# Fitting a nanobody to a DUF4258 protein

How does a binder cover a surface where greasy side chains lie among acidic and basic ones? Burying the former releases ordered water, while burying the latter costs energy unless they find polar partners. That is the problem posed by this site on a DUF4258 domain-containing protein from a Phycisphaerales bacterium. Nothing here has been tested at the bench: structures and outcomes alike are a model's predictions.

Target sequence: MLRWMDLRFTQHAKDVIAERKIEVKWVERVLLAPQLVEDADDGLRHFFARILEREGRVLRVVVDPARDAWWVVTAFLDRRMKDRLP

Starting nanobody: QVQLQESGGGLVQPGGSLRLSCAASGSISSLDLAGWYRQAPGKQREPVAISMSESKLLYAEPVKGRFTISRDNAQNKVYLQMNSLKPEDTAVYYCWLYVYGQSRPSWGQGTQVTVSS

Co-folded model of the target and the binder:
Amino acid sequence: MLRWMDLRFTQHAKDVIAERKIEVKWVERVLLAPQLVEDADDGLRHFFARILEREGRVLRVVVDPARDAWWVVTAFLDRRMKDRLP
Amino acid sequence: QVQLQESGGGLVQPGGSLRLSCAASGSISSLDLAGWYRQAPGKQREPVAISMSESKLLYAEPVKGRFTISRDNAQNKVYLQMNSLKPEDTAVYYCWLYVYGQSRPSWGQGTQVTVSS
């Protein structure tokens, strides 16, 4: 597999991505081309974009900006975001 | 509102180097996320690199080890140093950025990079 990003994934992120059948290439796409970025109260950053392969559902990718690399903490298709992106 | 202007593109031989610059102006409180996209004729725009900070950098695999993104937060500038250029790097290069609090990126008009003998 071609690695075109230097992303790090926590064990929790690896587990939920596999369980939820999220492809790593979608996570990379969201981080490199986000439609929305929010800073949460817990110091994590949330990146959002629609994934056409999943009927345009919004993938939320959560990153810990306090670390010295791009660390993905979790990711999921977020139904609450359905009407918040174009 | 934020305006972006790219510069530094041009014609270069394979193996050569170019440095792209992107100057941001307008109502900018602070530079947050910044990055570069490129688009070759007849192809979709593809990401090249993103910077969350001076040290938190991500690169697309085809450019990793050859391109370096950097930033000057005091001058609101973003750079892309491109080394070991190949013909497949030929594209229009766009900078983009999020200013703190924006919901969508601002991006520029692009600068042409042509790698050819």

Residues are numbered sequentially along each chain, with no antibody numbering scheme. Every swap is in the binder, and each mutant is compared with the baseline, the best design so far.

## 1. What does L33D do in CDR1?

L33D is a poorer predicted binder. The leucine rests against target V37 and F47, and with aspartate the model cannot place the binder reliably. A charge probably suits these nonpolar neighbors badly.

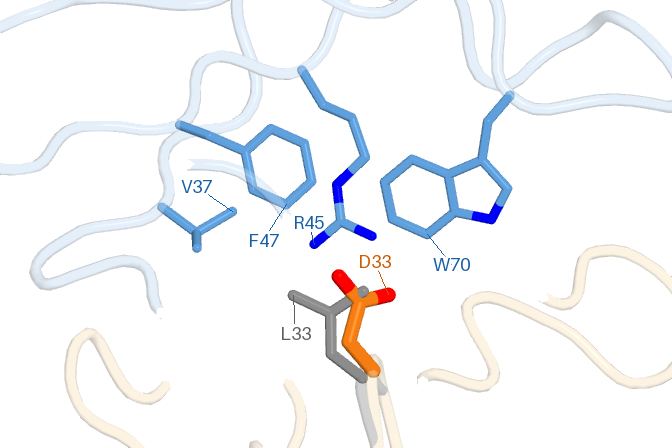
L33D laid onto the earlier pose near target V37, R45, F47 and W70, with the old side chain gray, the new one orange and target residues blue. Only one of the repeated predictions is pictured each time, with dashes for its possible hydrogen bonds; the discussion ignores those that don't recur across predictions.

## 2. How does Y98D fare in CDR3?

Y98D is expected to hurt. The tyrosine leans on target V37, whereas the mutant has no convincing binding mode. Short, charged aspartate likely makes a poor cover for valine.

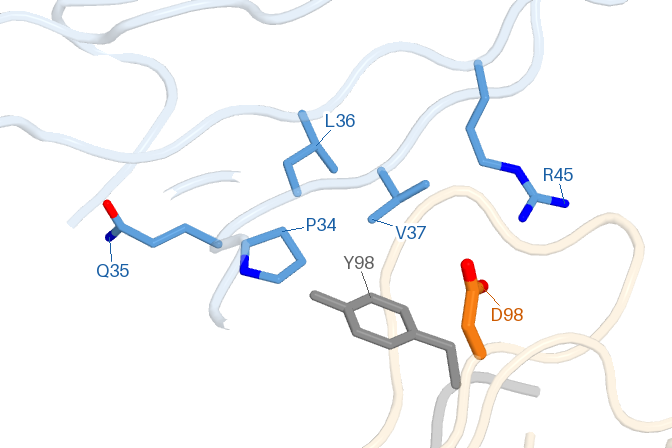
Y98D with target P34, Q35, L36, V37 and R45.

## 3. What comes of L57I in CDR2?

L57I is about level by the score, so the baseline stays. Leucine only grazes target W70, and isoleucine grazes both W70 and D6, while binder Y59 gains contact with target W4. So peripheral a position plausibly accepts either shape.

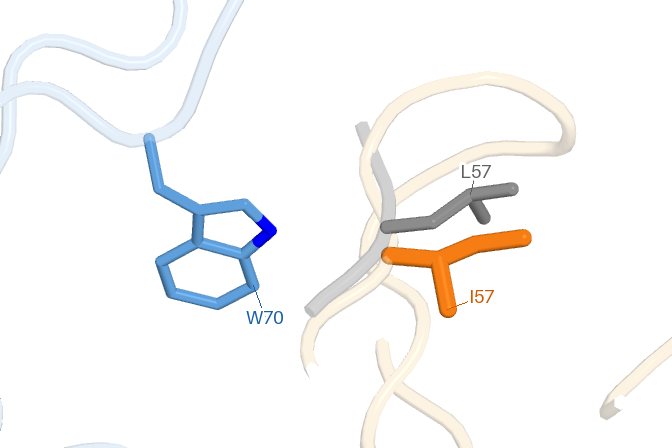
L57I beside target W70.

## 4. What happens with Y98Q?

Y98Q is predicted to boost binding and becomes the baseline. Glutamine keeps tyrosine's contact with target V37, so the aromatic ring appears dispensable. Elsewhere, binder Y37 loses its hydrogen bond to the backbone of target L32. These contacts do not explain the gain.

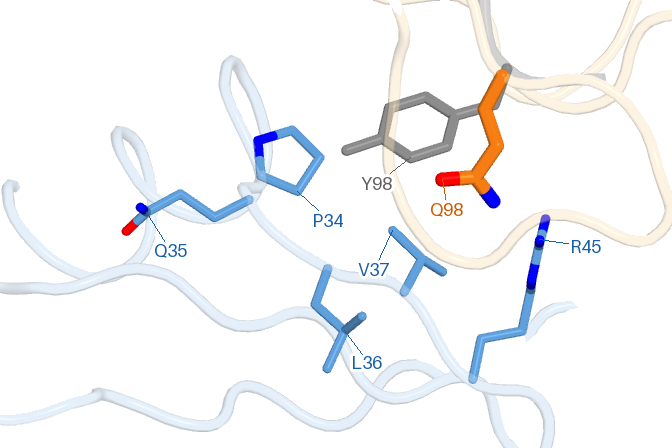
Y98Q with target P34, Q35, L36, V37 and R45.

## 5. How does L58I play out in CDR2?

L58I is less likely to bind, by the model. Leucine nestles against target D6, L7 and W70, but its isomer yields no dependable placement. Both are equally greasy, which suggests that shape matters here.

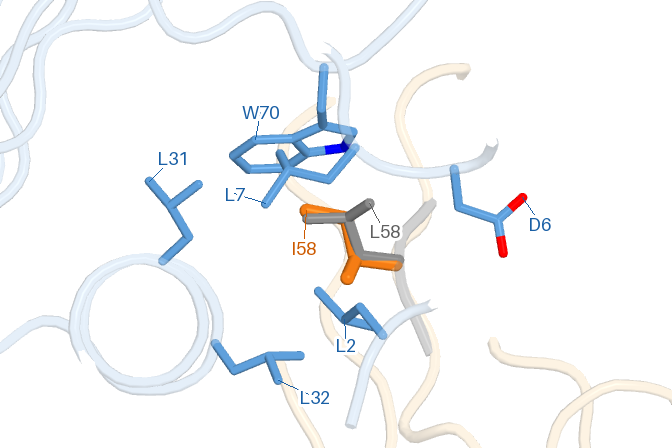
L58I laid onto the earlier pose near target D6, L7, L31, L32 and W70.

## 6. What is the effect of I50E in CDR2?

I50E is predicted to diminish binding. Isoleucine sits against target L32 and W70, and with glutamate the arrangement of the complex becomes uncertain. The carboxylate would presumably shed water without finding a compensating charge.

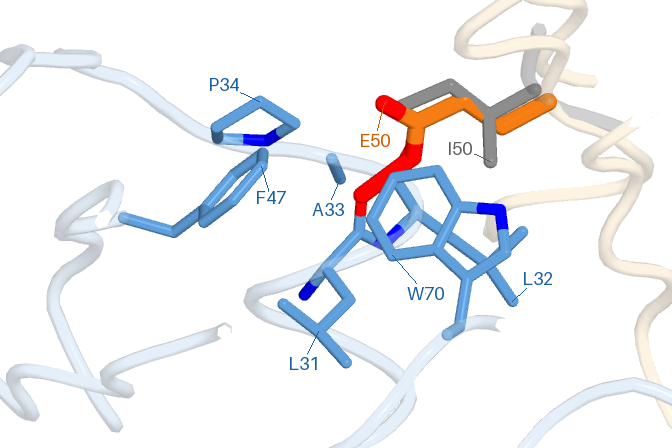
I50E with target L31, L32, A33, P34, F47 and W70.

## 7. Where does S103V in CDR3 lead?

S103V is inferior by the score. Serine contacts target L36 and forms a backbone-to-backbone hydrogen bond with target V37, while the valine mutant has no trustworthy pose. Valine could make the same backbone bond in principle, so the cause may lie in its extra bulk or missing hydroxyl.

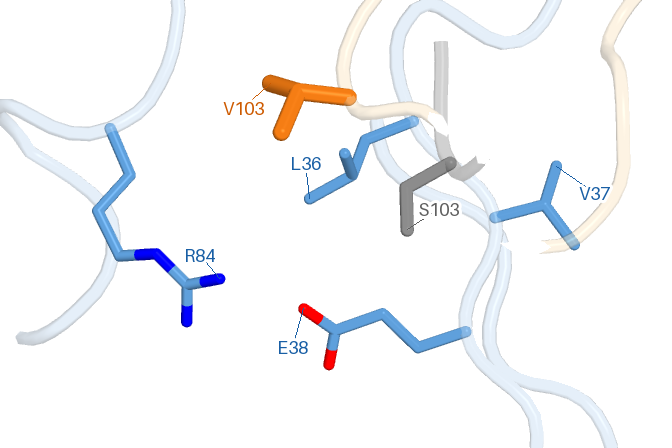
S103V laid onto the earlier pose near target L36, V37, E38 and R84.

## 8. What does L31R bring to CDR1?

L31R is a better predicted binder and is carried forward. The binder's leucine has no lasting contact, whereas the arginine residue makes a backbone hydrogen bond to target R45. Binder Y100 also comes to rest on target D39.

Meanwhile, binder D32 loses both its salt bridge with target R45 and its unfavorable closeness to target D39, and binder S103 loses its backbone bond with target V37. Relief of charge repulsion may contribute, but the net cause is hard to isolate.

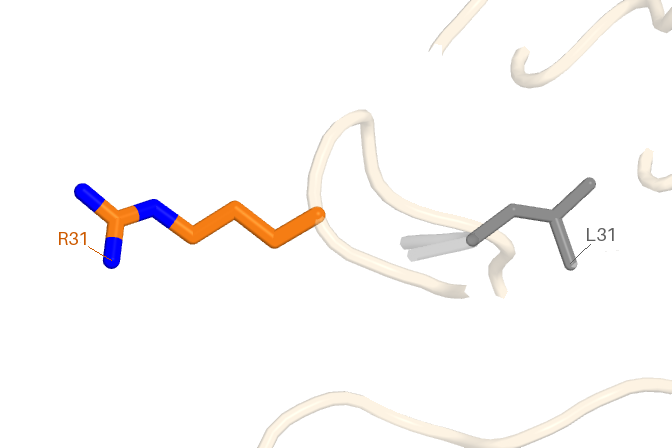
L31R with the old binder laid onto the new pose and no target residue close enough to draw.

## 9. What follows from P105L in CDR3?

P105L is far superior by the score and becomes the baseline. Proline has no persistent contact, and leucine merely brushes target P34, Q35 and V37. However, the pose shifts: binder Q98 now lies against target V37 and hydrogen-bonds to target D39 and R45.

Glutamine's amide can both donate and accept hydrogen bonds, which suits that oppositely charged pair. The gain may owe more to this repositioning than to leucine's own light contacts.

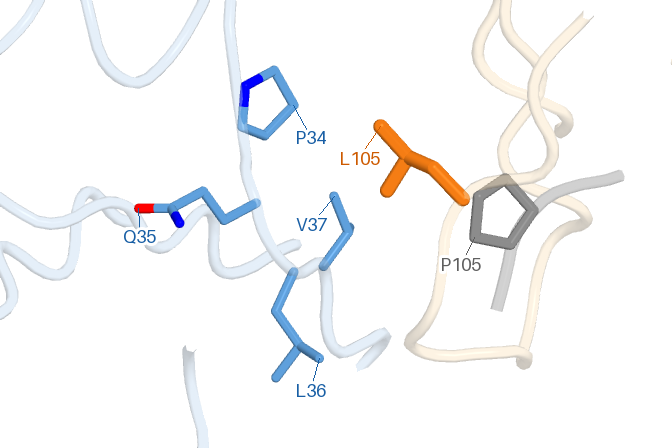
P105L with target P34, Q35, L36 and V37.

## 10. How does S103T compare?

S103T leaves predicted binding about the same and is not kept. In this baseline, serine again has its backbone bond with target V37 and its contact with target L36. Threonine preserves both, though binder L58 loses contact with target D6. Threonine is branched like valine, so the hydroxyl may be what counts, although the two were tried on different baselines.

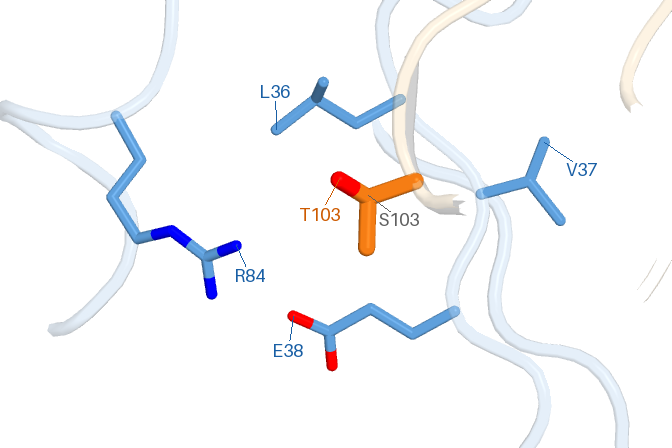
S103T with target L36, V37, E38 and R84.

## 11. What does L33I do?

L33I is about as likely to bind, by the model, and the baseline stands. Leucine contacts target V37, R45 and F47; isoleucine keeps the last two, and binder K56 loses contact with target D68. Alongside L33D, this suggests that nonpolar character matters more here than exact shape.

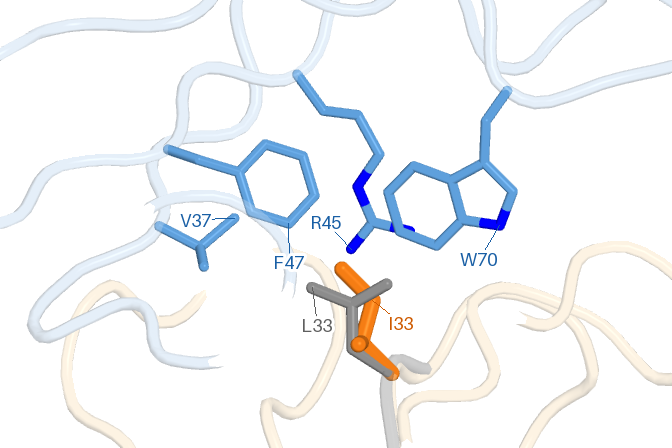
L33I with target V37, R45, F47 and W70.

## 12. What is the result of L58Y?

L58Y is expected to hurt. Leucine here touches target D6, L7, L31 and W70. Tyrosine keeps L7 and W70 but trades the others for target E28 and L32, hydrogen-bonding to E28. Binder K56 also loses target A69. As with isoleucine, leucine's particular fit seems hard to replace, even with an added hydrogen bond.

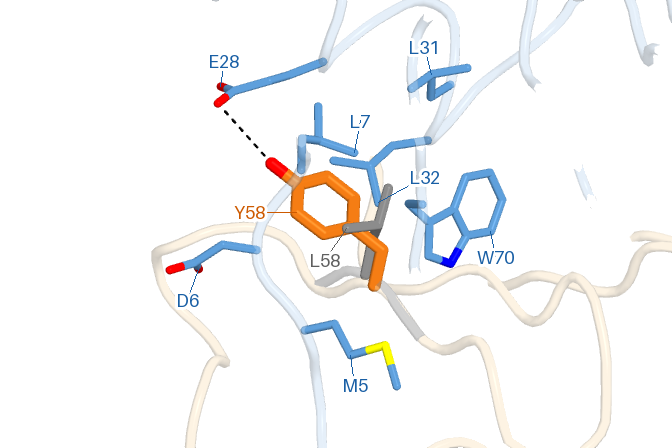
L58Y with target D6, L7, E28, L31, L32 and W70.

## 13. What about Y59F in CDR2?

Y59F makes little difference by the score and is set aside. Tyrosine skims target L32, and phenylalanine skims both L32 and R3. The hydroxyl apparently adds little at this edge.

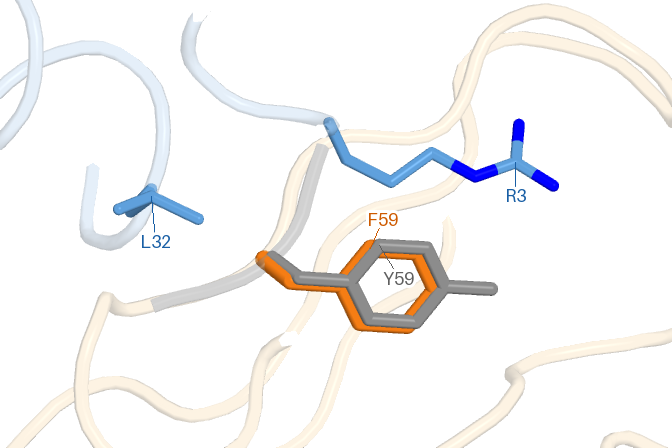
Y59F beside target R3 and L32.

## 14. How does Q102N fare in CDR3?

Q102N is expected neither to help nor to hurt, so glutamine stays. Both amides make only glancing contact with target V37 and D39, which probably explains why length matters little.

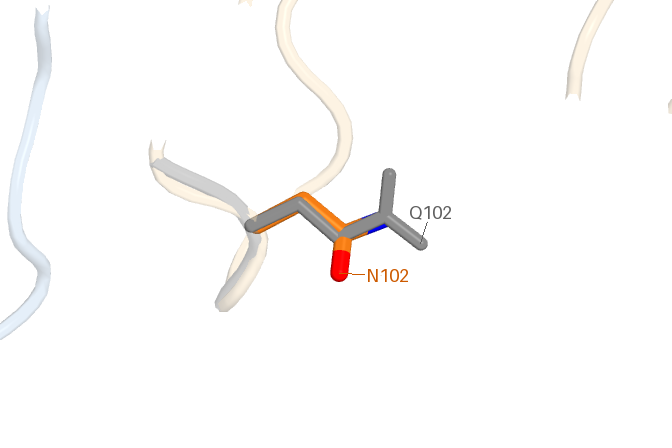
Q102N, with no target residue close enough to draw.

## 15. What comes of Q98T?

Q98T is a poorer predicted binder. Threonine still meets target V37 but lacks glutamine's hydrogen bonds to target D39 and R45, and binder Y100 loses contact with R45. In this pose, threonine is probably too short to bridge the charged pair.

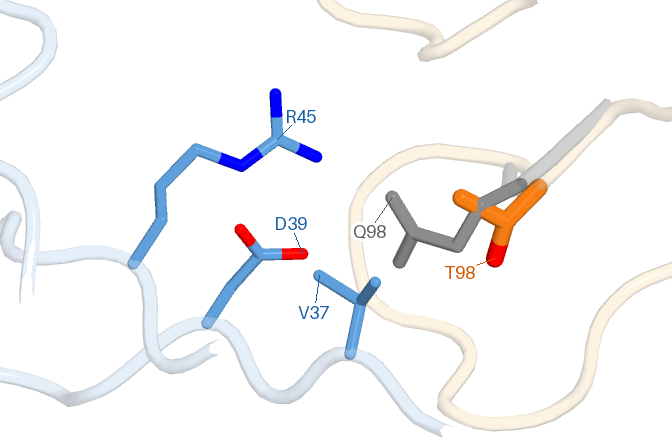
Q98T with target V37, D39 and R45.

## 16. What happens with L105V?

L105V is far less likely to bind, by the model. Leucine's light touch on target P34, Q35 and V37 disappears, leaving valine, like proline, without a stable contact. Simply removing proline therefore seems insufficient. Leucine's reach may help set the pose, though such faint contacts hardly account for so large a drop.

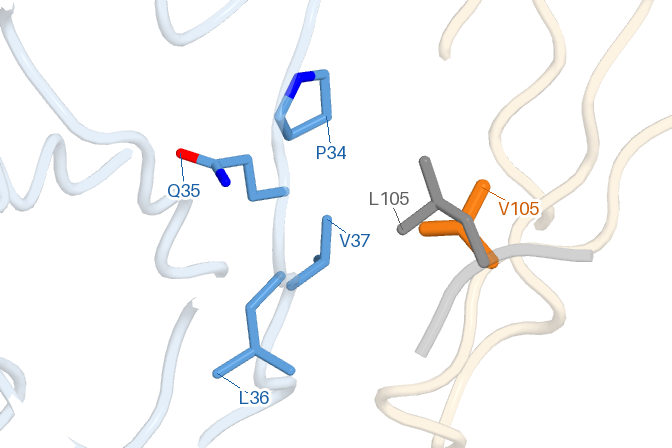
L105V with target P34, Q35, L36 and V37.

## 17. What does K56Y do in CDR2?

K56Y is predicted to diminish binding. Lysine hydrogen-bonds to the backbone of target P65 and R67, lies along target D68, A69 and W70, and makes a backbone bond to W70. Tyrosine keeps most of this but loses the P65 bond and the A69 contact. Lysine's flexible chain and multi-donor amine likely suit this loop's carbonyls better.

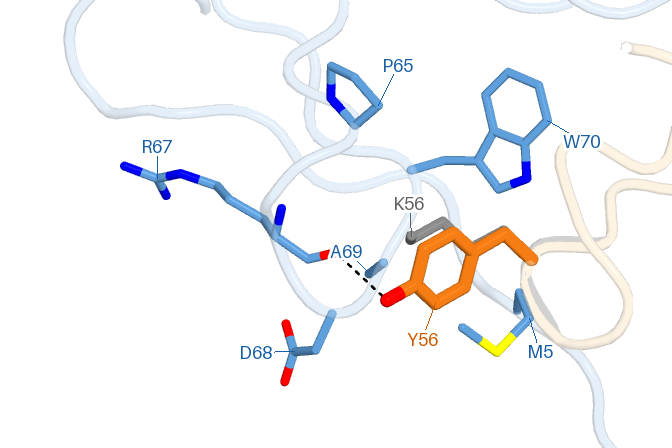
K56Y with target P65, R67, D68, A69 and W70.

## What does this target want from a binder?

The best design is L31R+Y98Q+P105L, a far better predicted binder than the start, with a confidently modelled interface.

Final sequence: QVQLQESGGGLVQPGGSLRLSCAASGSISSRDLAGWYRQAPGKQREPVAISMSESKLLYAEPVKGRFTISRDNAQNKVYLQMNSLKPEDTAVYYCWLQVYGQSRLSWGQGTQVTVSS

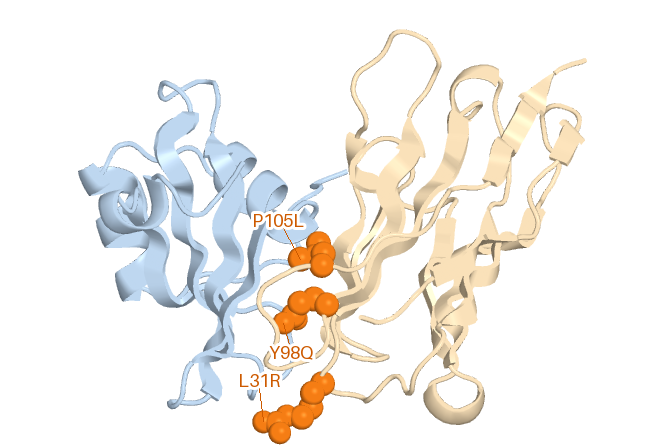
The final complex, with the target pale blue, the binder pale orange and the side chains that differ from the start as orange spheres.

The predictions favor a nonpolar core. Binder I50, M52 and L58 gather around target W70, with leucine preferred at 58 over isoleucine or tyrosine. Binder position 33 takes leucine or isoleucine against target F47.

Around that core, they favor well-placed polar groups: binder K56 for the backbone of target P65 and R67, Q98 to bridge target D39 and R45, and serine or threonine at 103, where the backbone pairs with target V37. Arginine at binder position 31 and especially leucine at 105 are also favored, perhaps through their effects on neighboring contacts. Binder positions 57, 59 and 102 tolerate the conservative swaps tried.

The model disfavors acidic side chains at binder positions 33, 50 and 98, threonine at 98, valine at 103 or 105, and tyrosine at 56.